Student: The target is a putative toxin-antitoxin system toxin component of the PIN family, from Archangiaceae.

Target sequence: MPPSPPTPQAPLSLILDTNVVLDLLLFNDPLARGLSEALSVDKLIAWADRDTLTELERVLTFRDFPREGVNRHALLERYRGLVRLAPEATAPVAGVPRCRDRSDQKFLELAARTGAHWLVSKDRQVLSLADRRGLPFEILSLRQASARLAGFSG

Starting minibinder: RPGETPAERKRREDREFERKYLPQLFDSFFGWKKRTEKLPLSPEQRKAFDRFVRVWNEARASFEARMAQ

A model of the two together, with the target as the first chain:
Amino acid sequence: MPPSPPTPQAPLSLILDTNVVLDLLLFNDPLARGLSEALSVDKLIAWADRDTLTELERVLTFRDFPREGVNRHALLERYRGLVRLAPEATAPVAGVPRCRDRSDQKFLELAARTGAHWLVSKDRQVLSLADRRGLPFEILSLRQASARLAGFSG
Amino acid sequence: RPGETPAERKRREDREFERKYLPQLFDSFFGWKKRTEKLPLSPEQRKAFDRFVRVWNEARASFEARMAQ
């Protein structure tokens, strides 16, 4: 049986790694079209916390990040309007695998803590965890997430 | 690191973060460029695309020059 498309009755909830956010908001990458369209109709919950917001802010403030043609303040404000802030962690969540890229561990822990359905990532080491048994969420590439959400925005 | 002030530590940690994320950001740029250049762009869209590509190529060159030091 092929998987059913997402059901709009209950909000699908997801975590977006920083590079996915940039594909959505900075580049408007065609690869992200399905995800972008689904977000535009306000039928998804995208969670962030202080640490993931800080990471985006740090990337946007790199010395070599272009000033011309990019309104970094507006981009950050769009992101803040896109996401909901999760409660801060009070205890570790069981079943969260250890990512070799330690800077991405915050996304895995956020996904587990919020009960998110998906963690959407471009990072190869995060994606390598997708087949782990007992994950409390699904790990998808940007391409996979966009494909599942294609036609969602009607 | 031994002998490092808190300010020196922050600068080093910022550079390590930058070295990780800027190449990933430029990989995202190249993926976007490859996918977008295949689209039937209007003259206005093509002008905007060329400008954006120039800006990001300049950013990449600046980063690479800085890291080659």

Tutor: Every complex we discuss is a computed model, so the binding outcomes are predictions, not measurements.

Student: The first candidate is F29W, in the binder's first helix, where F29 packs on target F27. What happens?

Tutor: It is predicted to impair binding. W29 still meets target F27, but binder S28 no longer does, so the larger ring may disturb its neighbor's fit.

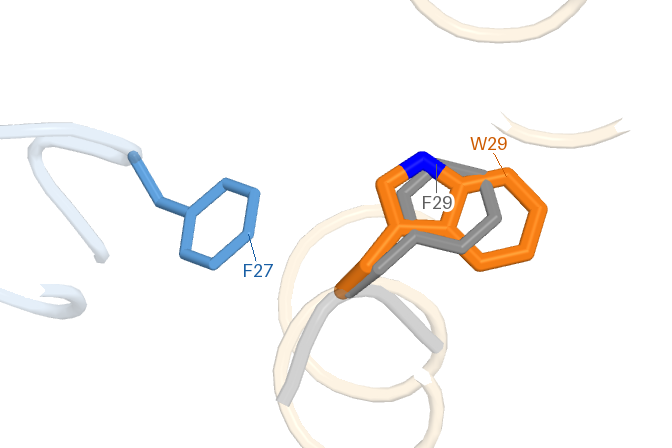
F29W beside target F27, with the old side chain gray, the new one orange and target residues blue. Here and below, any dashes link polar atoms that lie close in one sampled model; some don't hold up in repeat predictions, and the text doesn't count them.

Student: What about V55F, in the second helix? V55 rests against target P66 and E68.

Tutor: Predicted binding is about the same. F55 touches target E68 and G69, and binder F52 gains target V70, but binder R54 loses its salt bridge to target E68. These changes may cancel out.

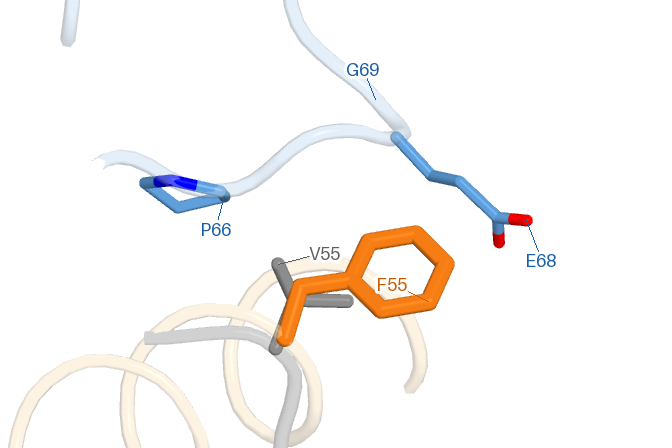
V55F with target P66, E68 and G69.

Student: Y21, in the first helix, hydrogen-bonds to target E55 and packs on V59 and F62. How does Y21K fare?

Tutor: This one is expected to be a stronger binder and becomes the incumbent. K21 forms salt bridges with target E55 and D104 while still touching F62. Lysine plausibly suits a spot where acids border a hydrophobic patch.

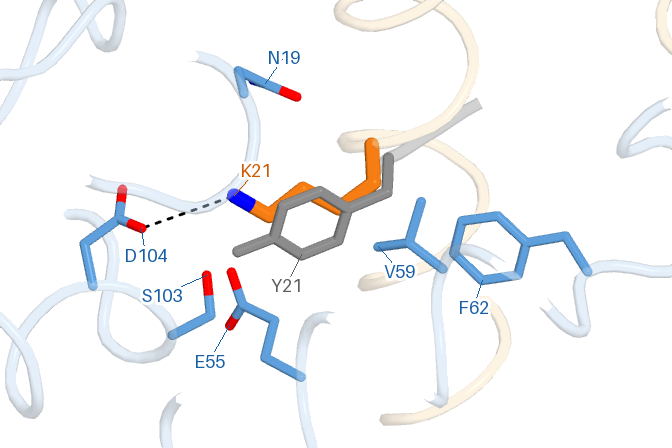
Y21K with target residues including E55, F62 and D104.

Student: Keeping K21, suppose F29K replaces the ring lying on target F27.

Tutor: A weaker binder is expected. K29 finds no lasting partner, and binder F17 and E18 come off target F62. Despite new packing elsewhere, removing the ring seems to shift the helix unfavorably.

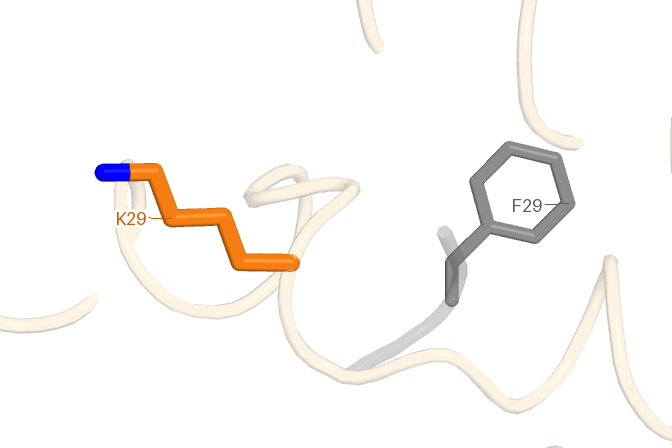
F29K, with the old binder overlaid on the new pose and no target residue near enough to draw.

Student: Next is L25Y/R35N, both in the first helix. L25 packs on target F27 and F65, while R35 pairs with target D29 and lies against P30 and L31.

Tutor: The pair is predicted to impair binding greatly. Y25 moves toward target T18, N19, L22, E55 and V59, and N35 keeps only a hydrogen bond to D29 and contact with P30. Either the relocated side chain or the lost salt bridge could be responsible.

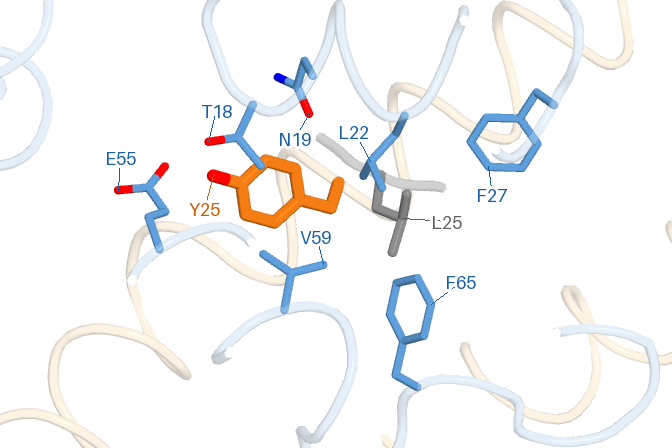
L25Y with target residues including N19, L22, F27 and F65.

Student: And R35T/A59L? R35 has that bridge to target D29, and A59, in the second helix, touches target P66.

Tutor: Expect a much weaker binder. T35 retains only target P30, while L59 spreads across target D64, F65 and P66. Losing arginine's charge and reach may hurt again, though leucine could also be crowding the loop.

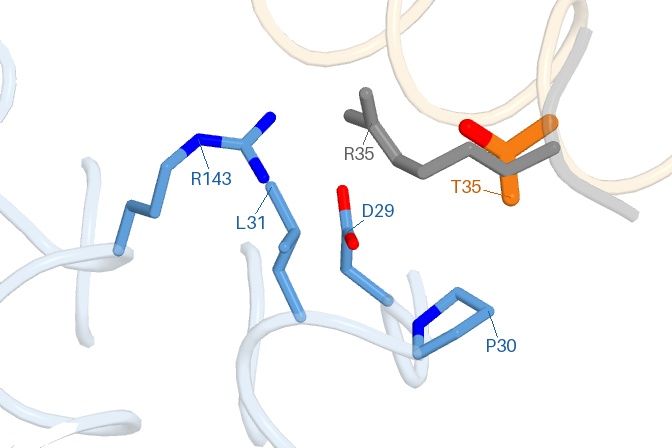
R35T with target D29, P30, L31 and R143.

Student: F49, in the second helix, has no consistent contact with the target. What does F49V do?

Tutor: It leaves predicted binding essentially unchanged. V49 makes no regular contact either, which probably explains the tolerance. The incumbent keeps F49.

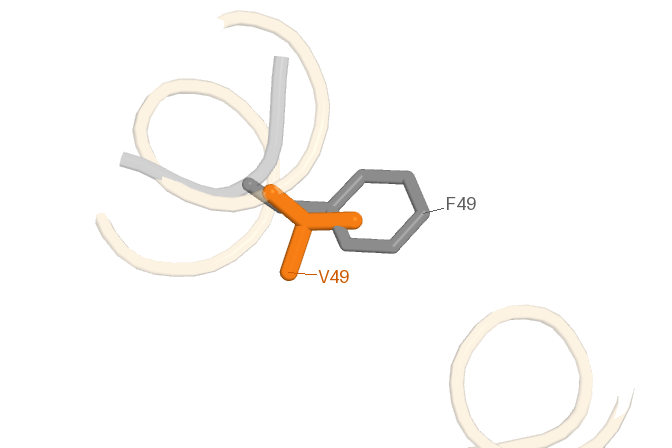
F49V, with no target residue near enough to draw.

Student: What if K21F replaces the lysine that bridges target E55 and D104 and touches F62?

Tutor: Little difference in binding is predicted, so K21 stays. F21 packs on target T18, N19, L22, V59 and F62. Hydrophobic burial apparently makes up for the salt bridges, so positive charge is not the only option here.

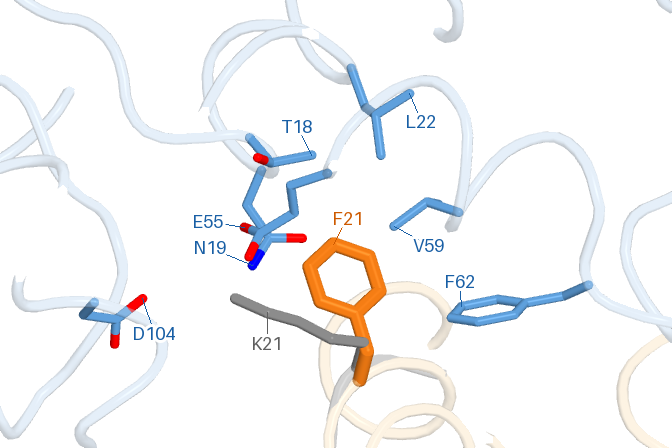
K21F with target residues including L22, V59, F62 and D104.

Student: Consider F17Y/F29K. In the first helix, F17 packs on target E55, R58, V59, F62 and S103, and F29 on target F27.

Tutor: Together they are predicted to improve binding, and this candidate is the new incumbent. Y17 keeps most of the packing and hydrogen-bonds to target E55. K29 now bridges target D23, hydrogen-bonds to N19 and lies against F27. Since F29K alone fared worse, tyrosine may settle the helix where lysine can find partners, but F17Y has no separate test.

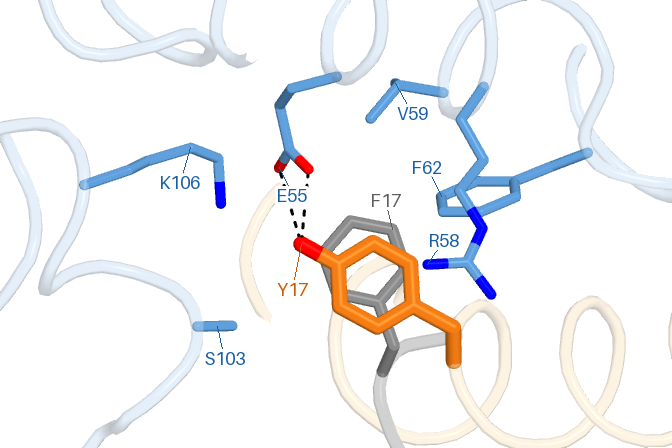
F17Y with target residues including E55, R58, F62 and S103.

Student: From there, what about L25K/L39I? L25 now packs on target N19 and L22, and L39, in the binder's loop, on target P30.

Tutor: This is expected to be a far weaker binder. Its placement is too uncertain to read contacts from. Burying a charge where leucine sat could be costly, although the loop mutation may contribute.

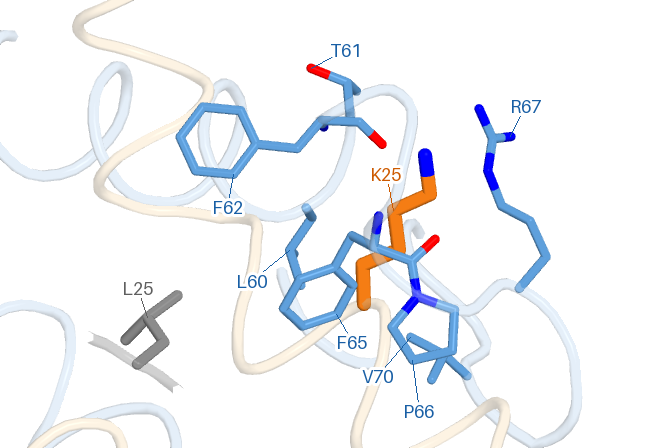
L25K overlaid on the earlier design's pose, with target residues including F62, F65 and P66.

Student: K20V/Q24R changes the first helix twice. K20 bridges target D101 and hydrogen-bonds to S103, while Q24 only grazes target N19, D101 and D123.

Tutor: The mutations are predicted to impair binding severely, and no reliable pose emerges. Valine cannot make lysine's polar contacts, which is one possible cause, but arginine's effect cannot be separated out.

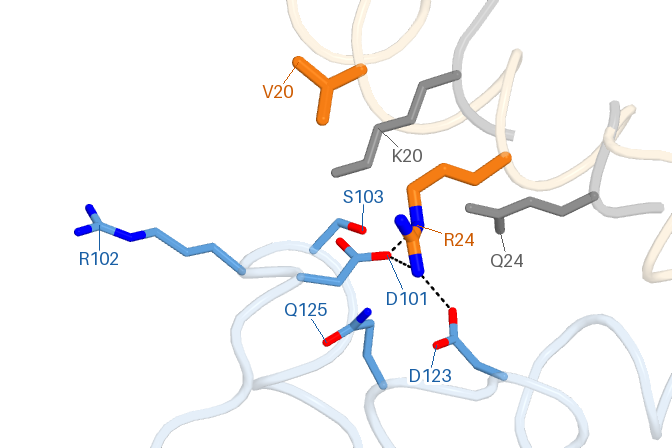
K20V/Q24R with target residues including D101, S103 and D123.

Student: R15, in the first helix, sits near target R63, a like charge. How does R15K do?

Tutor: It is predicted to impair binding. K15 has no stable target contact, and binder E13 loses a backbone hydrogen bond to target R58. The contacts don't clearly explain why such a mild swap matters.

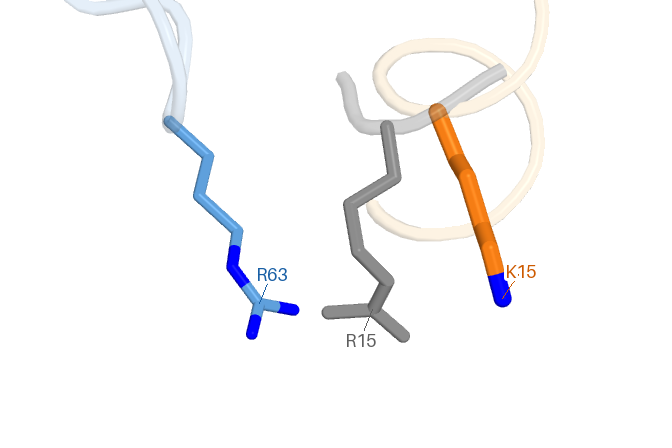
R15K with target R63.

Student: Now E18G/R66E. E18, in the first helix, packs on target F62 and R63 and hydrogen-bonds to the backbone of R63 and D64. R66, in the second, lies against target R63 and bridges D64.

Tutor: A far weaker binder is expected, with no dependable placement. Glycine removes the side chain holding that loop and can loosen a helix, while E66 might repel target D64. Either could matter.

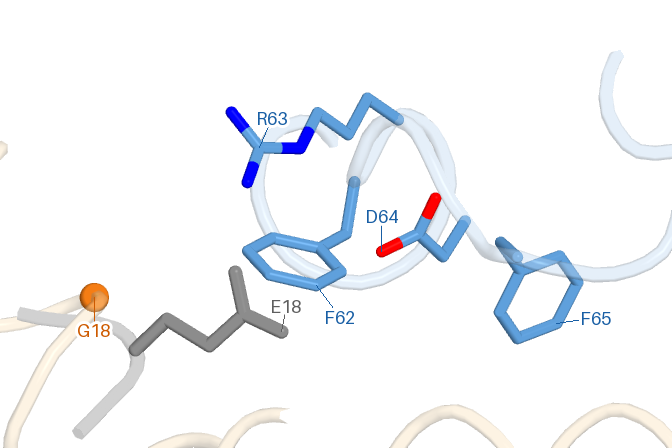
E18G with target F62, R63, D64 and F65.

Student: What of E18Q/A59N? E18 holds that same loop, and A59 sits against target P66.

Tutor: This too is predicted to impair binding sharply, leaving the pose unresolved. Neutral glutamine may accept backbone hydrogen bonds less well than glutamate, or asparagine may fit poorly against proline.

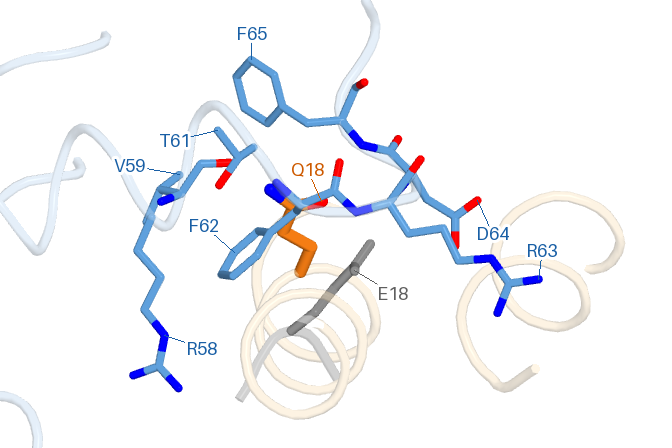
E18Q overlaid on the earlier design's pose, with target residues including F62, R63 and D64.

Student: T36, late in the first helix, just brushes target P30. What happens with T36W?

Tutor: The candidate is expected to be a weaker binder. W36 packs on target N28 and P30 and hydrogen-bonds to the backbone of F27 and N28. However, binder S28 and K29 both lose hydrogen bonds to target N19, so the new ring may gain its contacts at their expense.

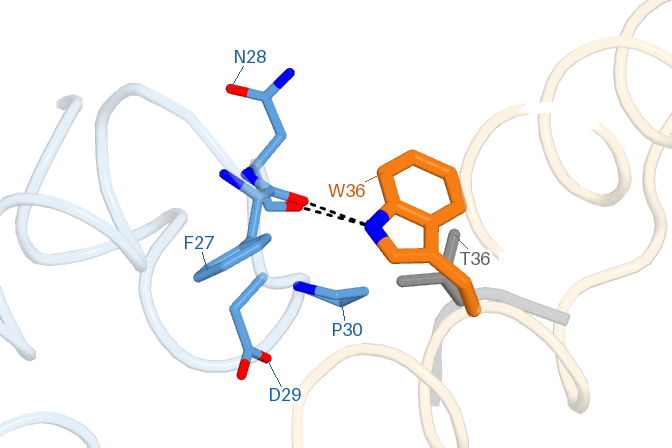
T36W with target F27, N28, D29 and P30.

Student: And E18N/L39Q, changing the glutamate on the target's R63 loop and the leucine on target P30?

Tutor: The pair is predicted to impair binding heavily, and the model gives no trustworthy pose. Asparagine is shorter and uncharged, and glutamine is less suited to packing on proline. Every E18 replacement has had a companion mutation, so its importance remains an inference.

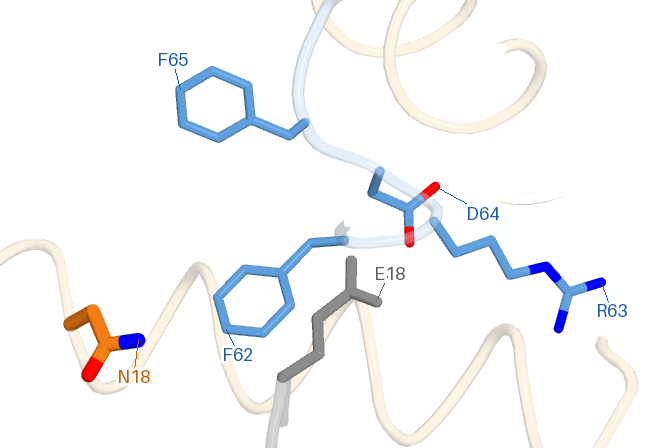
E18N overlaid on the earlier design's pose, with target F62, R63, D64 and F65.

Student: Take L22F/F52W. Binder L22, in the first helix, packs on target F62 and D64. F52, in the second, meets target L26, F27 and V70.

Tutor: Expect a much weaker binder, whose position on the target is unclear. Both side chains grow, so one or both may overfill a snug interface.

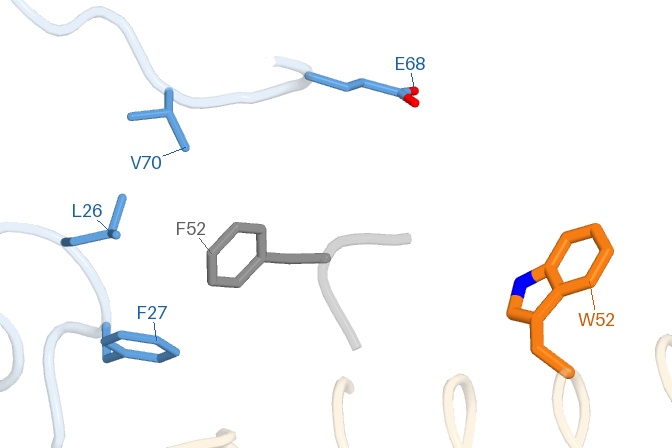
F52W overlaid on the earlier design's pose, with target L26, F27, E68 and V70.

Student: How about L22A/R35E? Binder L22 touches target F62 and D64, and R35 bridges target D29 while sitting near R143.

Tutor: A large impairment of binding is predicted. A22 keeps only target F62. E35 pairs with target R143 but gives up D29, P30 and L31, and binder E18 loses part of its hold on the target loop. The new salt bridge seemingly cannot repay those losses.

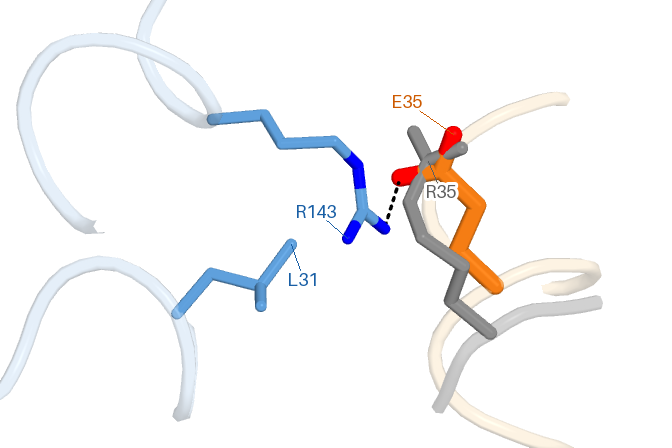
R35E, with the old binder overlaid on the new pose, beside target L31 and R143.

Student: What does Y17F/S28I do? Y17 hydrogen-bonds to target E55, and S28, also in the first helix, to target N19 and, through a backbone bond, K122.

Tutor: It is expected to be a far weaker binder. F17 still packs on target E55, R58 and F62, and I28 meets N19, L22 and F27, but those hydrogen bonds are gone. Both hydroxyls may help position the helix, though their shares cannot be told apart.

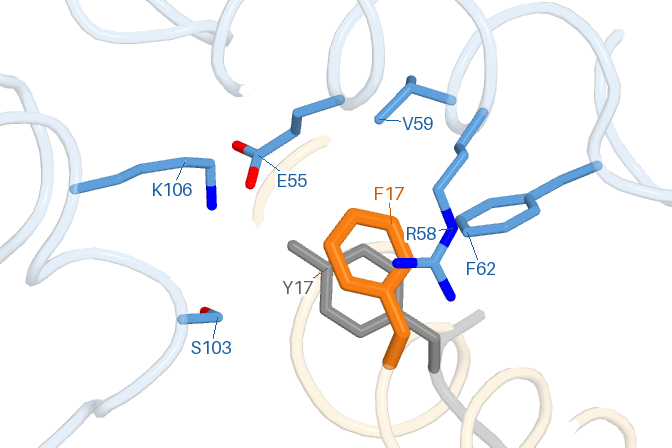
Y17F with target residues including E55, R58, V59 and F62.

Student: Which design comes out best overall?

Tutor: The incumbent, carrying F17Y/Y21K/F29K. It is predicted to bind far more strongly than the starting design, and its interface is modeled with confidence.

Final sequence: RPGETPAERKRREDREYERKKLPQLFDSKFGWKKRTEKLPLSPEQRKAFDRFVRVWNEARASFEARMAQ

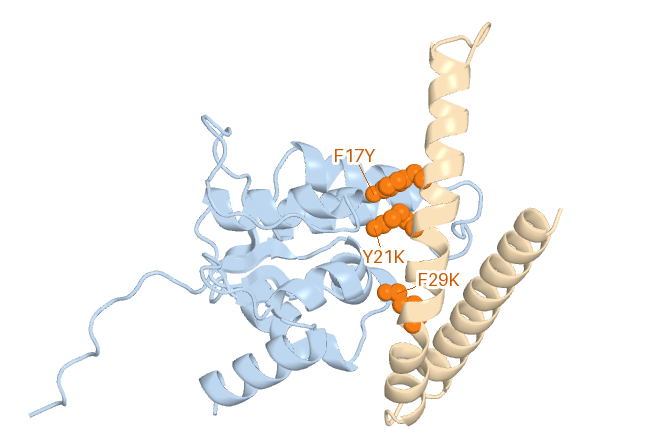
The whole final complex, with the target pale blue, the binder pale orange and side chains that differ from the start as orange spheres.

Student: So what does this target want from a binder?

Tutor: The predictions favor hydrophobic packing edged with well-placed polar groups. Around target F62, binder Y17 supplies a ring and a hydrogen bond to E55, binder L22 adds packing, and E18 holds the loop backbone. Around target F27, the binder offers the aromatics W32, F52 and W56, with L25 on target L22 nearby.

The target's acids suit long, positive side chains: binder K20 and K21 for D101 and D104, R35 for D29, and R51 and R66 for E68 and D64. Position 21 does about as well with phenylalanine, while K29, which reaches target D23, is favored only alongside Y17. Binder S28 provides a small hydrogen-bonding partner for target N19.

Positions 49 and 55 tolerate the swaps tried. The predictions argue against tryptophan at 29 or 36 and lysine at 15. With less certainty, because the mutations came in pairs, they also discourage replacing E18, K20, L25, S28 or R35, resizing binder L22, or enlarging F52 or A59.